# Designing a minibinder against Trichinella major sperm protein

The target is major sperm protein from Trichinella.

Target sequence: MPKMKDSENVNEAEKKKSSAFVLVDEEDVDKQPARGKKFLLQPCSRISFNAPFAFTQKTHIRIVNTSDVPFAWMLTKNVSSVIFISPQNGCLQPNESIIVDVEMNPFKGKLKETDKLYFLAVEAEFLPNDYKFSQFDVKHFLHGELIGKKVLNIHYNF

Starting binder sequence: GKLKMYERQIKAGKEMLKQLAILVKYYKKKGDEDNYRMFRNFYKNEKKSLKATIEEKEEYLRQ

Predicted complex (target, then binder):
């Protein structure tokens, strides 16, 4: 039954149902006015570490839920055992914030300009009692609406 | 100490991989190719990081 396919030849609109979670290695954070922003990262695009790289260094990312709904978030990385994130995921109520530690281990190898962190946040389902909302529940990422996504570059100052 | 640091990092990495595996499996079954590939890449990166951390712990213990 070849029905339905006729309406598709009209436009590319159907191809717009690609997943909203897709992250590219390079993502410009802000193509919209600050009004209507649903999350804030501080820093928003770059995390820096300074030479010498012989000792553990720490910096931080502040994550703020500026939306009107709770969201679940995660941070991942494309770099091996040099960079560690703690906590690596969680949940935030509206207007709540968290400080995430980003730790660099001592490293003597080649540091790469392509090292990145990836932030992803999705709307969290309201739960009765909300007793452990700071705890991560992966099920939010199965069904949740996208709140936001961002790529942060890791910069090593020599 | 440094041994406890490695143990904490390894524990956290294993937990992250467990969670990412759930997401990869779900989006593969759903046929959502874009999210499947994204979470698969996250999984691969975290697995590489965990392997390297384990190797660093083993090197530390040989000293």
């Amino acid at each position: 039954m070849p029905k339905m396919k006729d309406s598709e030849n009209v436009n590319e609109a159907e191809k717009k149902k690609s997943s909203a979670f897709v992250l590219v290695d390079e993502e410009d954070v802000d193509k919209q006015p600050a009004r209507g922003k649903k999350f804030l990262l501080q820093p928003c695009s770059r995390i820096s570490f300074n030479a010498p790289f012989a000792f553990t260094q720490k910096t931080h990312i502040r994550i703020v839920n500026t939306s009107d709904v709770p969201f679940a978030w995660m941070l991942t990385k494309n770099v091996s055992s040099v960079i560690f994130i703690s906590p690596q995921n969680g949940c935030l109520q509206p207007n709540e914030s968290i400080i995430v530690d980003v730790e660099m281990n001592p490293f003597k190898g080649k540091l790469k300009e392509t090292d990145k962190l990836y932030f992803l946040a999705v709307e969290a389902e309201f739960l009765p009692n909300d007793y452990k909302f700071s705890q991560f529940d992966v099920k939010h990422f199965l069904h949740g609406e996208l709140i936001g996504k961002k790529v942060l570059n890791i910069h090593y100052n020599f | 100490g440094k041994l406890k640091m490695y143990e904490r990092q390894i524990k956290a990495g294993k937990e992250m991989l467990k969670q990412l595996a759930i997401l990869v499996k779900y989006y593969k079954k759903k046929g959502d190719e874009d999210n499947y590939r994204m979470f698969r890449n996250f999984y691969k990166n975290e697995k590489k990081s965990l392997k390297a951390t384990i190797e660093e712990k083993e090197e530390y213990l040989r000293q």

Every effect on binding described here, like every structure, is predicted by computation rather than measured.

## 1. I22T

The starting binder is the first template, the best design so far against which a variant is judged. Its I22, in helix 1, rests against target V138. What happens when a smaller, more polar threonine takes its place?

The substitution is predicted to be neutral, and the template stays. T22 still meets V138, although binder Y26 loses its hydrogen bond to the backbone of target L142. Threonine's branched shape and methyl group probably preserve enough of the contact.

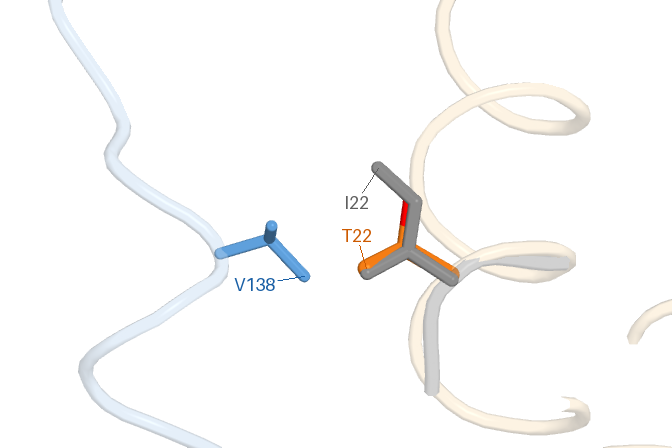
I22T beside target V138, with the old side chain in gray, the new one in orange and the target in blue. The close-ups each come from a single predicted structure, whose polar contacts are dashed; the text counts only contacts that most of the models share.

## 2. N35Y, M38F and F42L

In binder helix 2, N35 touches target F21, M38 lies against target F21, V22 and L23, and F42 meets target L23, T76 and Y118. How does the binder fare with tyrosine, phenylalanine and leucine at these respective positions?

Computed binding goes down sharply, and the variant is dropped. The binder shifts: Y35 only grazes target L146, F38 lies against target L120 and K149, and L42 keeps just Y118. Losing the hydrophobic patch at target F21 to L23 is a likely cause, though no single substitution can be blamed.

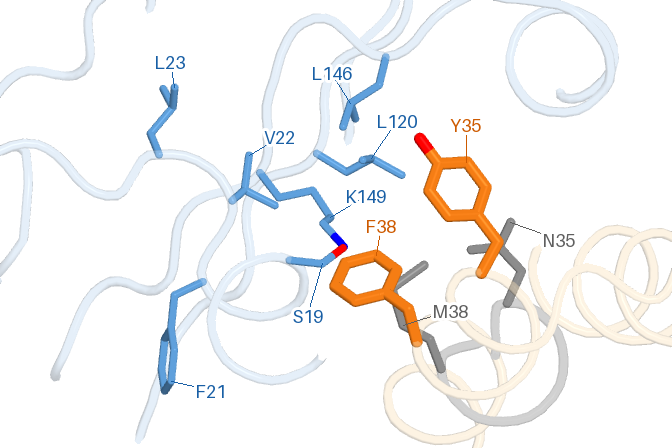
M38F and N35Y with target F21, V22, L23, L120, L146 and K149.

## 3. Y26F, M38F and A52M

Binder Y26 leans on target L142 and hydrogen-bonds to its backbone, M38 covers target F21 to L23, and A52 just reaches target S80 and S81. What follows from phenylalanines at 26 and 38 and methionine at 52?

The combination is predicted to be strongly deleterious and is not kept. The binder cannot be placed reliably, so its new contacts are unknown. M38F also appears in variant 2, which makes it a suspect without isolating its effect.

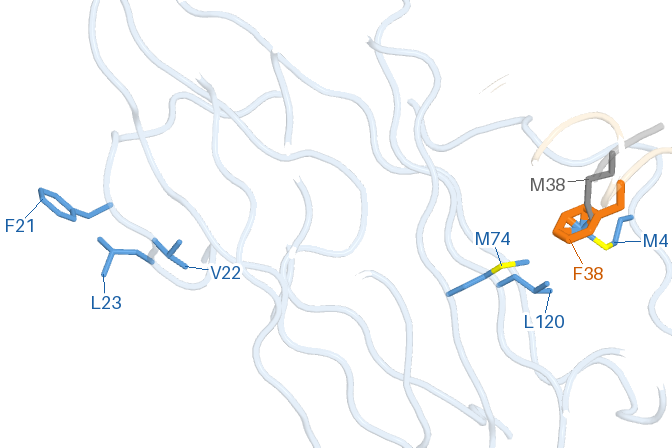
M38F among target F21, V22, L23, M74 and L120.

## 4. D32N, S49Y and T53H

D32, in the binder's loop, brushes target S19. In helix 2, S49 hydrogen-bonds to target K77 and touches S80, while binder T53 meets target F84. What do an uncharged loop residue and two aromatic side chains do here?

Predicted affinity is much lower, so the template stands. No dependable model of the complex emerges. Tyrosine and histidine may be too bulky for sites that held serine and threonine, but the three effects cannot be separated.

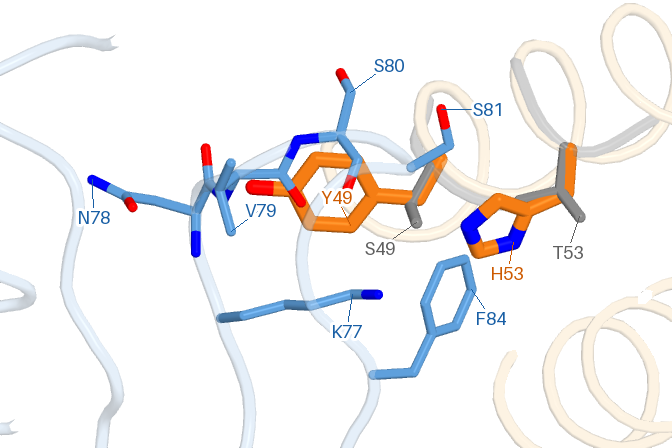
S49Y and T53H, with the variant laid onto the template's pose, near target K77, S80, S81 and F84.

## 5. R8K, M38V and A52S

Binder R8 has only a glancing contact with target E103, as A52 does with target S80 and S81, whereas M38 sits against target F21 to L23. How do lysine at 8, valine at 38 and serine at 52 compare?

Computed binding falls steeply, and none is retained. K8 reaches target F84 and S52 skims S80, but V38 makes no lasting contact. Binder Q19 also loses its hydrogen bond to target N89, and binder T53 leaves F84. Valine may be too short to do methionine's job, although the other substitutions could contribute.

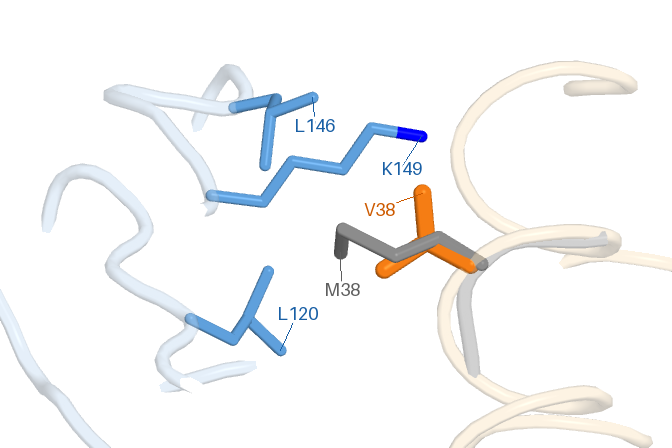
M38V, with the old binder laid onto the new pose, near target L120, L146 and K149.

## 6. A52F

Binder A52 sits at the rim of the interface, scarcely touching target S80 and S81. Does a large aromatic ring there make a difference?

Predicted affinity is about the same, and the template is unchanged. F52 now rests against S81. A ring probably gains little from a small polar serine, and the rim appears to have room to spare.

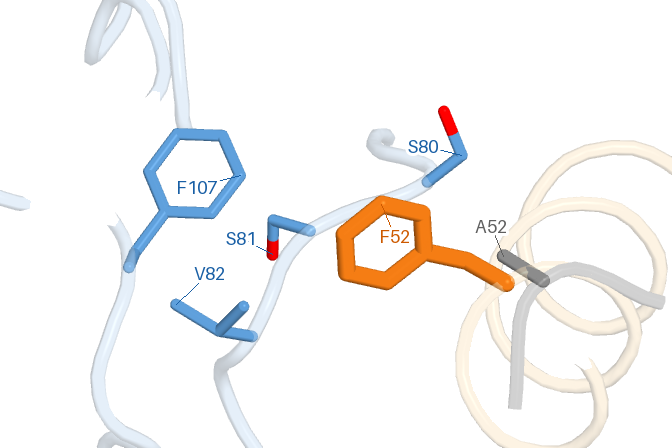
A52F beside target S80, S81, V82 and F107.

## 7. E46D

E46, in binder helix 2, lies along target K77 and hydrogen-bonds to target Q88. What happens when it keeps its charge but is shortened by one methylene group?

The predicted effect is strongly deleterious, so glutamate stays. D46 still bonds to Q88 but no longer lies against K77. With charge unchanged, reach or geometry probably matters, although the contacts do not fully explain so large a drop.

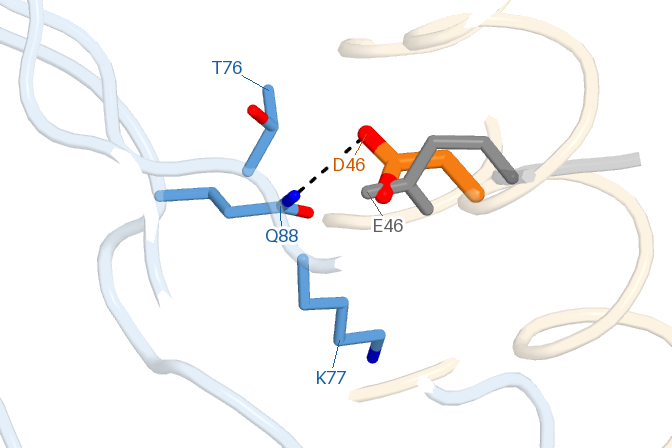
E46D with target T76, K77 and Q88.

## 8. Y27F

Binder Y27, in helix 1, touches target F21 and hydrogen-bonds to the backbone of target F141. What is the effect of removing its hydroxyl group?

Computed binding hardly moves, and the template keeps tyrosine. F27 holds the F21 contact without the hydrogen bond, and binder T53 slips off target F84. The ring seems sufficient, perhaps because the hydroxyl bonds about as well to water as to the target.

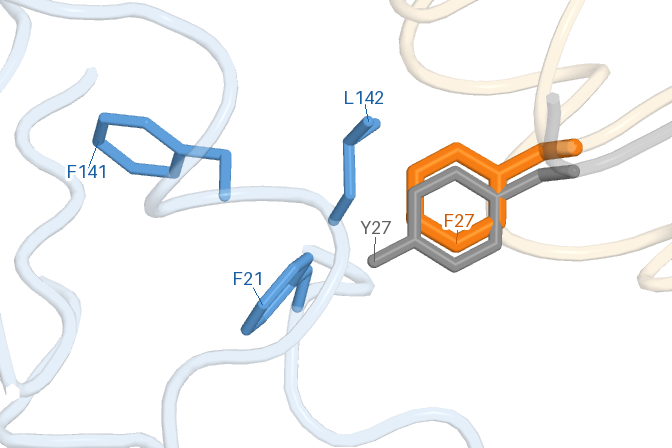
Y27F with target F21, F141 and L142.

## 9. F42V

Binder F42 spans target L23, T76 and Y118 from helix 2. How does the smaller, still hydrophobic valine perform?

Predicted affinity is far lower, and the variant is set aside. V42 touches only T76, and the binder shifts. Binder E46 and A52 settle against target T76 and S80, while binder Q19 loses its bond to target N89, and binder F39 and T53 leave target M74 and F84. The large ring likely helps seat the whole binder, which also fits the result with leucine in variant 2.

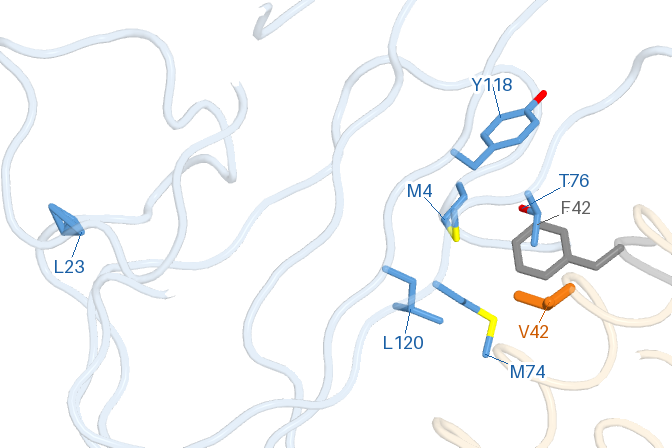
F42V among target L23, M74, T76, Y118 and L120.

## 10. L23F

The binder's L23, in helix 1, nestles against V138, F141 and L142 on a target helix. What does phenylalanine do in this hydrophobic spot?

It sends computed binding far down, so leucine remains. F23 keeps those neighbours and adds target M74, but binder F39 loses M74, and the hydrogen bonds from binder Q19 and Y27 to target N89 and F141 disappear. The ring probably crowds a site that leucine already fills.

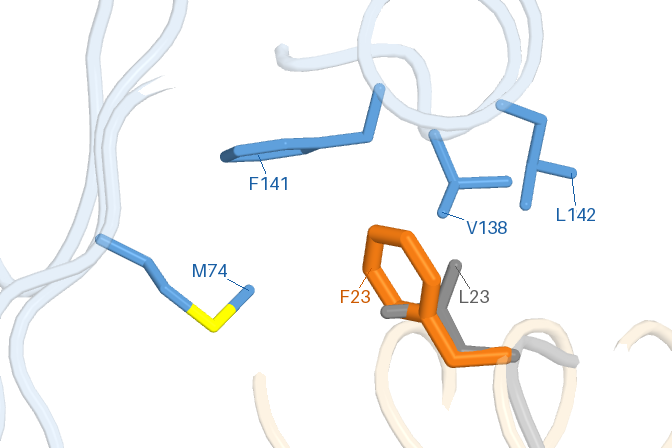
Binder L23F with target M74, V138, F141 and L142.

## 11. Q9L

Binder Q9, early in helix 1, lies against target F84. How does a nonpolar leucine fare beside that ring?

The substitution is predicted to be deleterious and is not adopted. L9 touches target S81 and F84, and the binder moves, bringing its Y6, R8 and L20 onto target S81, F84 and M74. In exchange, binder Q19 loses its bond to target N89, and binder L23 and N45 leave target L142 and N78. Leucine may favor a placement that fits less well overall.

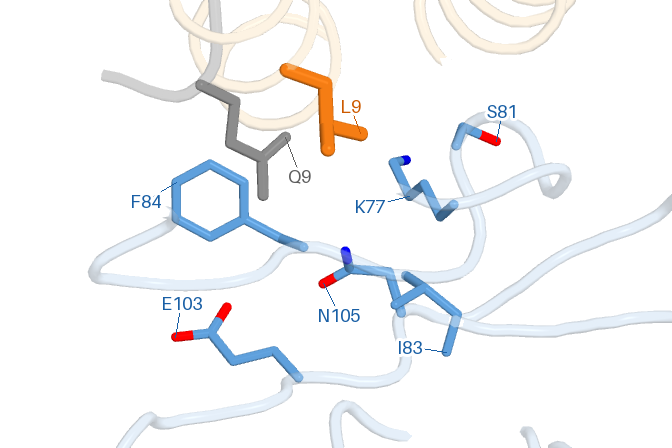
Q9L near target S81, F84, E103 and N105.

## 12. E56D

Binder E56, late in helix 2, hydrogen-bonds to S81 in a target loop. What comes of shortening it to aspartate?

Predicted affinity is higher, and this variant becomes the template. D56 bonds to the same serine, so the contacts do not explain the gain. A shorter side chain may give up less freedom in making that bond.

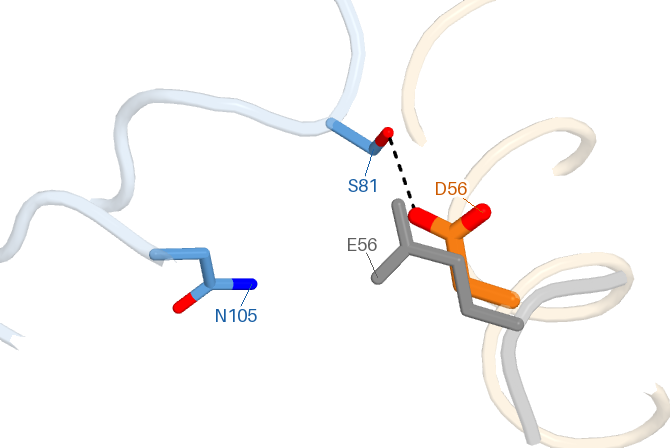
E56D with target S81 and N105.

## 13. Y27R, R37L and S49T

In the new template, Y27 hydrogen-bonds to the backbone of target F141 and L142, R37 has no consistent target partner, and S49 bonds to target K77 and touches S80. What results from arginine at 27, leucine at 37 and threonine at 49?

Computed binding drops a long way, and the template is retained. The model gives no trustworthy placement of the binder. Losing the ring at 27 or crowding position 49 could be responsible, and R37L cannot be excluded.

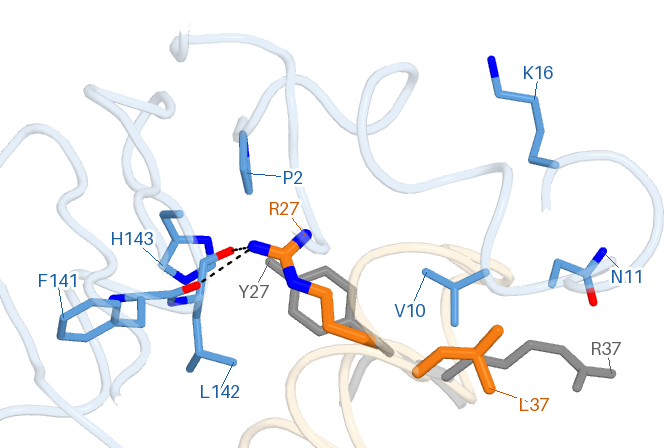
Y27R and R37L with target residues including K16, F141, L142 and H143.

## 14. Q19V

Binder Q19, in helix 1, hydrogen-bonds to target N89 and touches target F136 and V138. What if valine replaces this amide?

The change is predicted to be highly deleterious and is discarded. V19 retains only V138, and binder T53 loses target F84. The missing contacts may not be the whole cause: valine also removes a polar group, and its branching close to the backbone suits helices poorly.

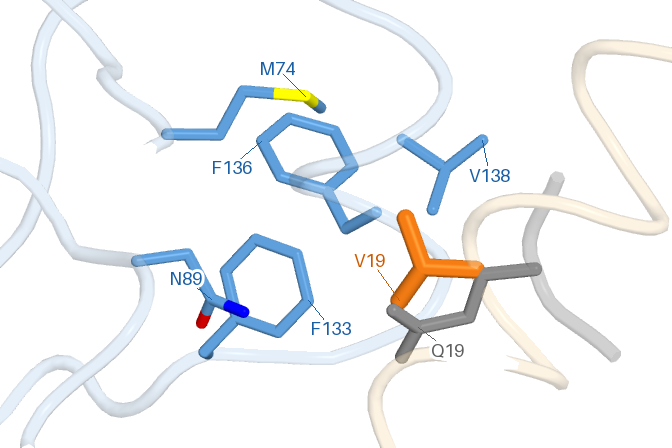
Q19V with target M74, N89, F133, F136 and V138.

## 15. A52G

Binder A52 makes only slight contact with target S80 and S81. What happens with no side chain at all?

Computed binding is essentially level, so the template keeps alanine. G52 remains marginal to both serines, and the backbone of binder K48 gains a hydrogen bond to S80. Together with A52F, this suggests that size matters little at position 52.

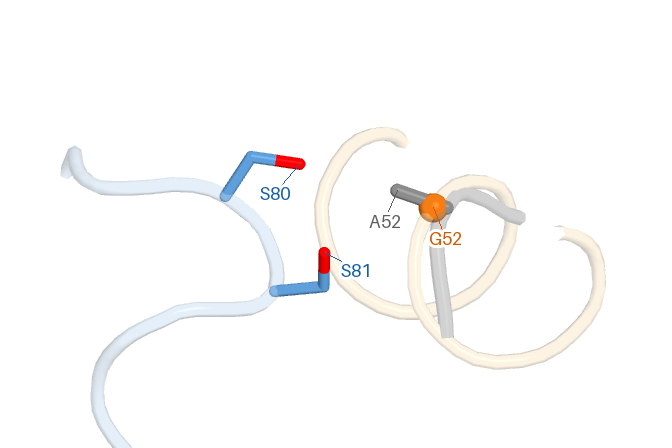
A52G beside target S80 and S81.

## 16. I22F

Binder I22 contacts V138 on the target helix. How does the design respond to an aromatic side chain here?

Predicted affinity is much lower, and isoleucine stays. F22 touches both V138 and target L142, while binder E46 comes away from target K77. These changes give no clear explanation, but since threonine is tolerated, the ring's bulk may disturb how the helices sit.

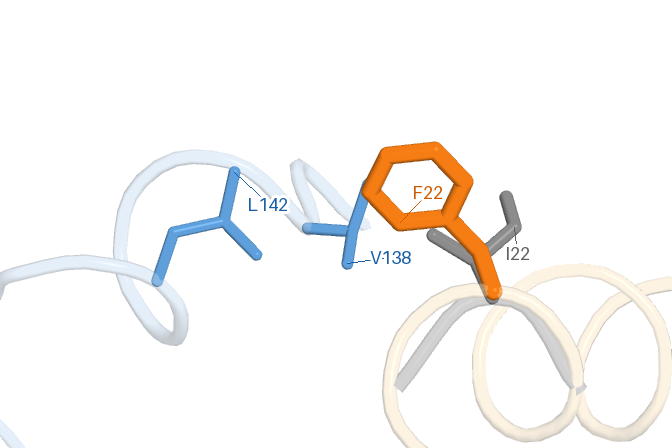
I22F with target V138 and L142.

## 17. Q9N, N45Q and T53V

In the current template, Q9 touches target F84 and hydrogen-bonds to target E103 and N105. Binder N45 meets target N78, and binder T53 meets F84. What do a shorter amide at 9, a longer one at 45 and valine at 53 add up to?

Together they are predicted to be severely deleterious, and none goes forward. N9 keeps F84 but loses its hydrogen bonds, Q45 stays on N78, and V53 trades F84 for target S81. Binder E46 also leaves target K77. Insufficient reach at position 9 is a plausible cause, though it is not tested alone.

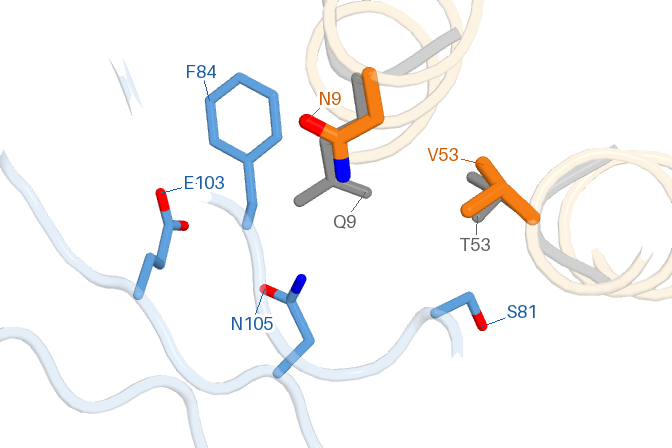
Q9N and T53V with target S81, F84, E103 and N105.

## 18. Q9R, Q19N and A52G

Binder Q9 engages target F84, E103 and N105. Binder Q19 bonds to target N89 and touches F136 and V138, and binder A52 skims target S80 and S81. What is the effect of arginine at 9, asparagine at 19 and glycine at 52?

Computed binding goes up, and all three enter the template. R9 keeps F84 and the bond to N105, and forms a salt bridge with E103, which binder R8 gives up. N19 touches only V138, and G52 grazes S81. Binder E46 leaves target K77 but bonds to target T76, the binder's K48 backbone bonds to S80, and binder Y27 loses its bond to target L142.

Arginine is a plausible contributor, since its long stem can lie against a ring while its charged tip meets an acid. A52G alone is predicted to be neutral, but neither other substitution is isolated. The bond to N89 appears dispensable in this combination.

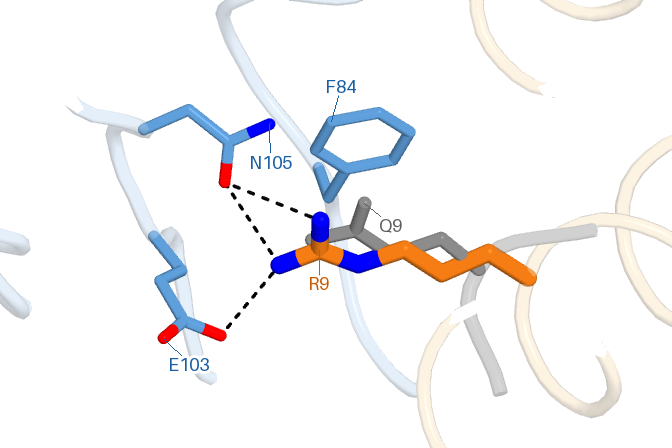
Q9R with target F84, E103 and N105.

## What this target wants from a binder

The best design is variant 18, carrying Q9R, Q19N, A52G and E56D. Its predicted affinity is far higher than the starting binder's, and its interface is modelled with confidence.

Final sequence: GKLKMYERRIKAGKEMLKNLAILVKYYKKKGDEDNYRMFRNFYKNEKKSLKGTIEDKEEYLRQ

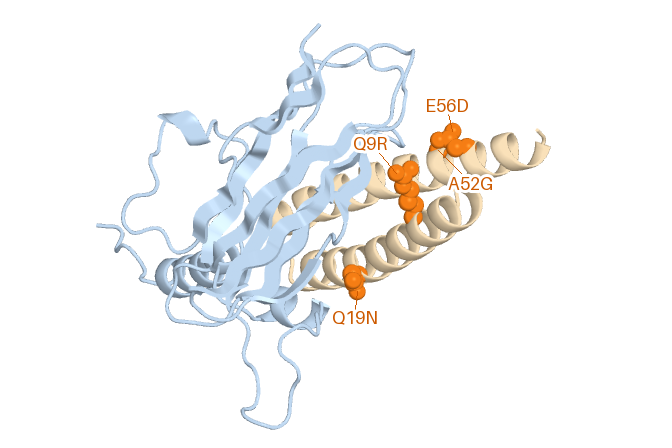
The final complex, with the target in pale blue, the binder in pale orange and side chains that differ from the start as orange spheres.

The predictions favor a hydrophobic core of closely matched sizes. In binder helix 1, that means leucine at 23 and a modest side chain at 22 against the target helix around V138, with an aromatic ring at 27 for target F21. In helix 2, it means phenylalanine at 42 against target T76 and Y118, and probably a long, flexible methionine at 38 against target L23.

Around this core, they favor polar binder residues of suitable reach: glutamate at 46 for target T76 and Q88, aspartate at 56 for target S81, and a long side chain such as arginine at 9 for target F84, E103 and N105. An amide at binder position 19 and the small S49 and T53 seem worth keeping, though much of that evidence comes from combined substitutions. Position 52 tolerates both glycine and phenylalanine.

The predictions argue against phenylalanine at binder positions 22 or 23, valine at 19 or 42, leucine at 9 and aspartate at 46. Added contacts do not by themselves raise computed binding, particularly when they come at the expense of the fit elsewhere.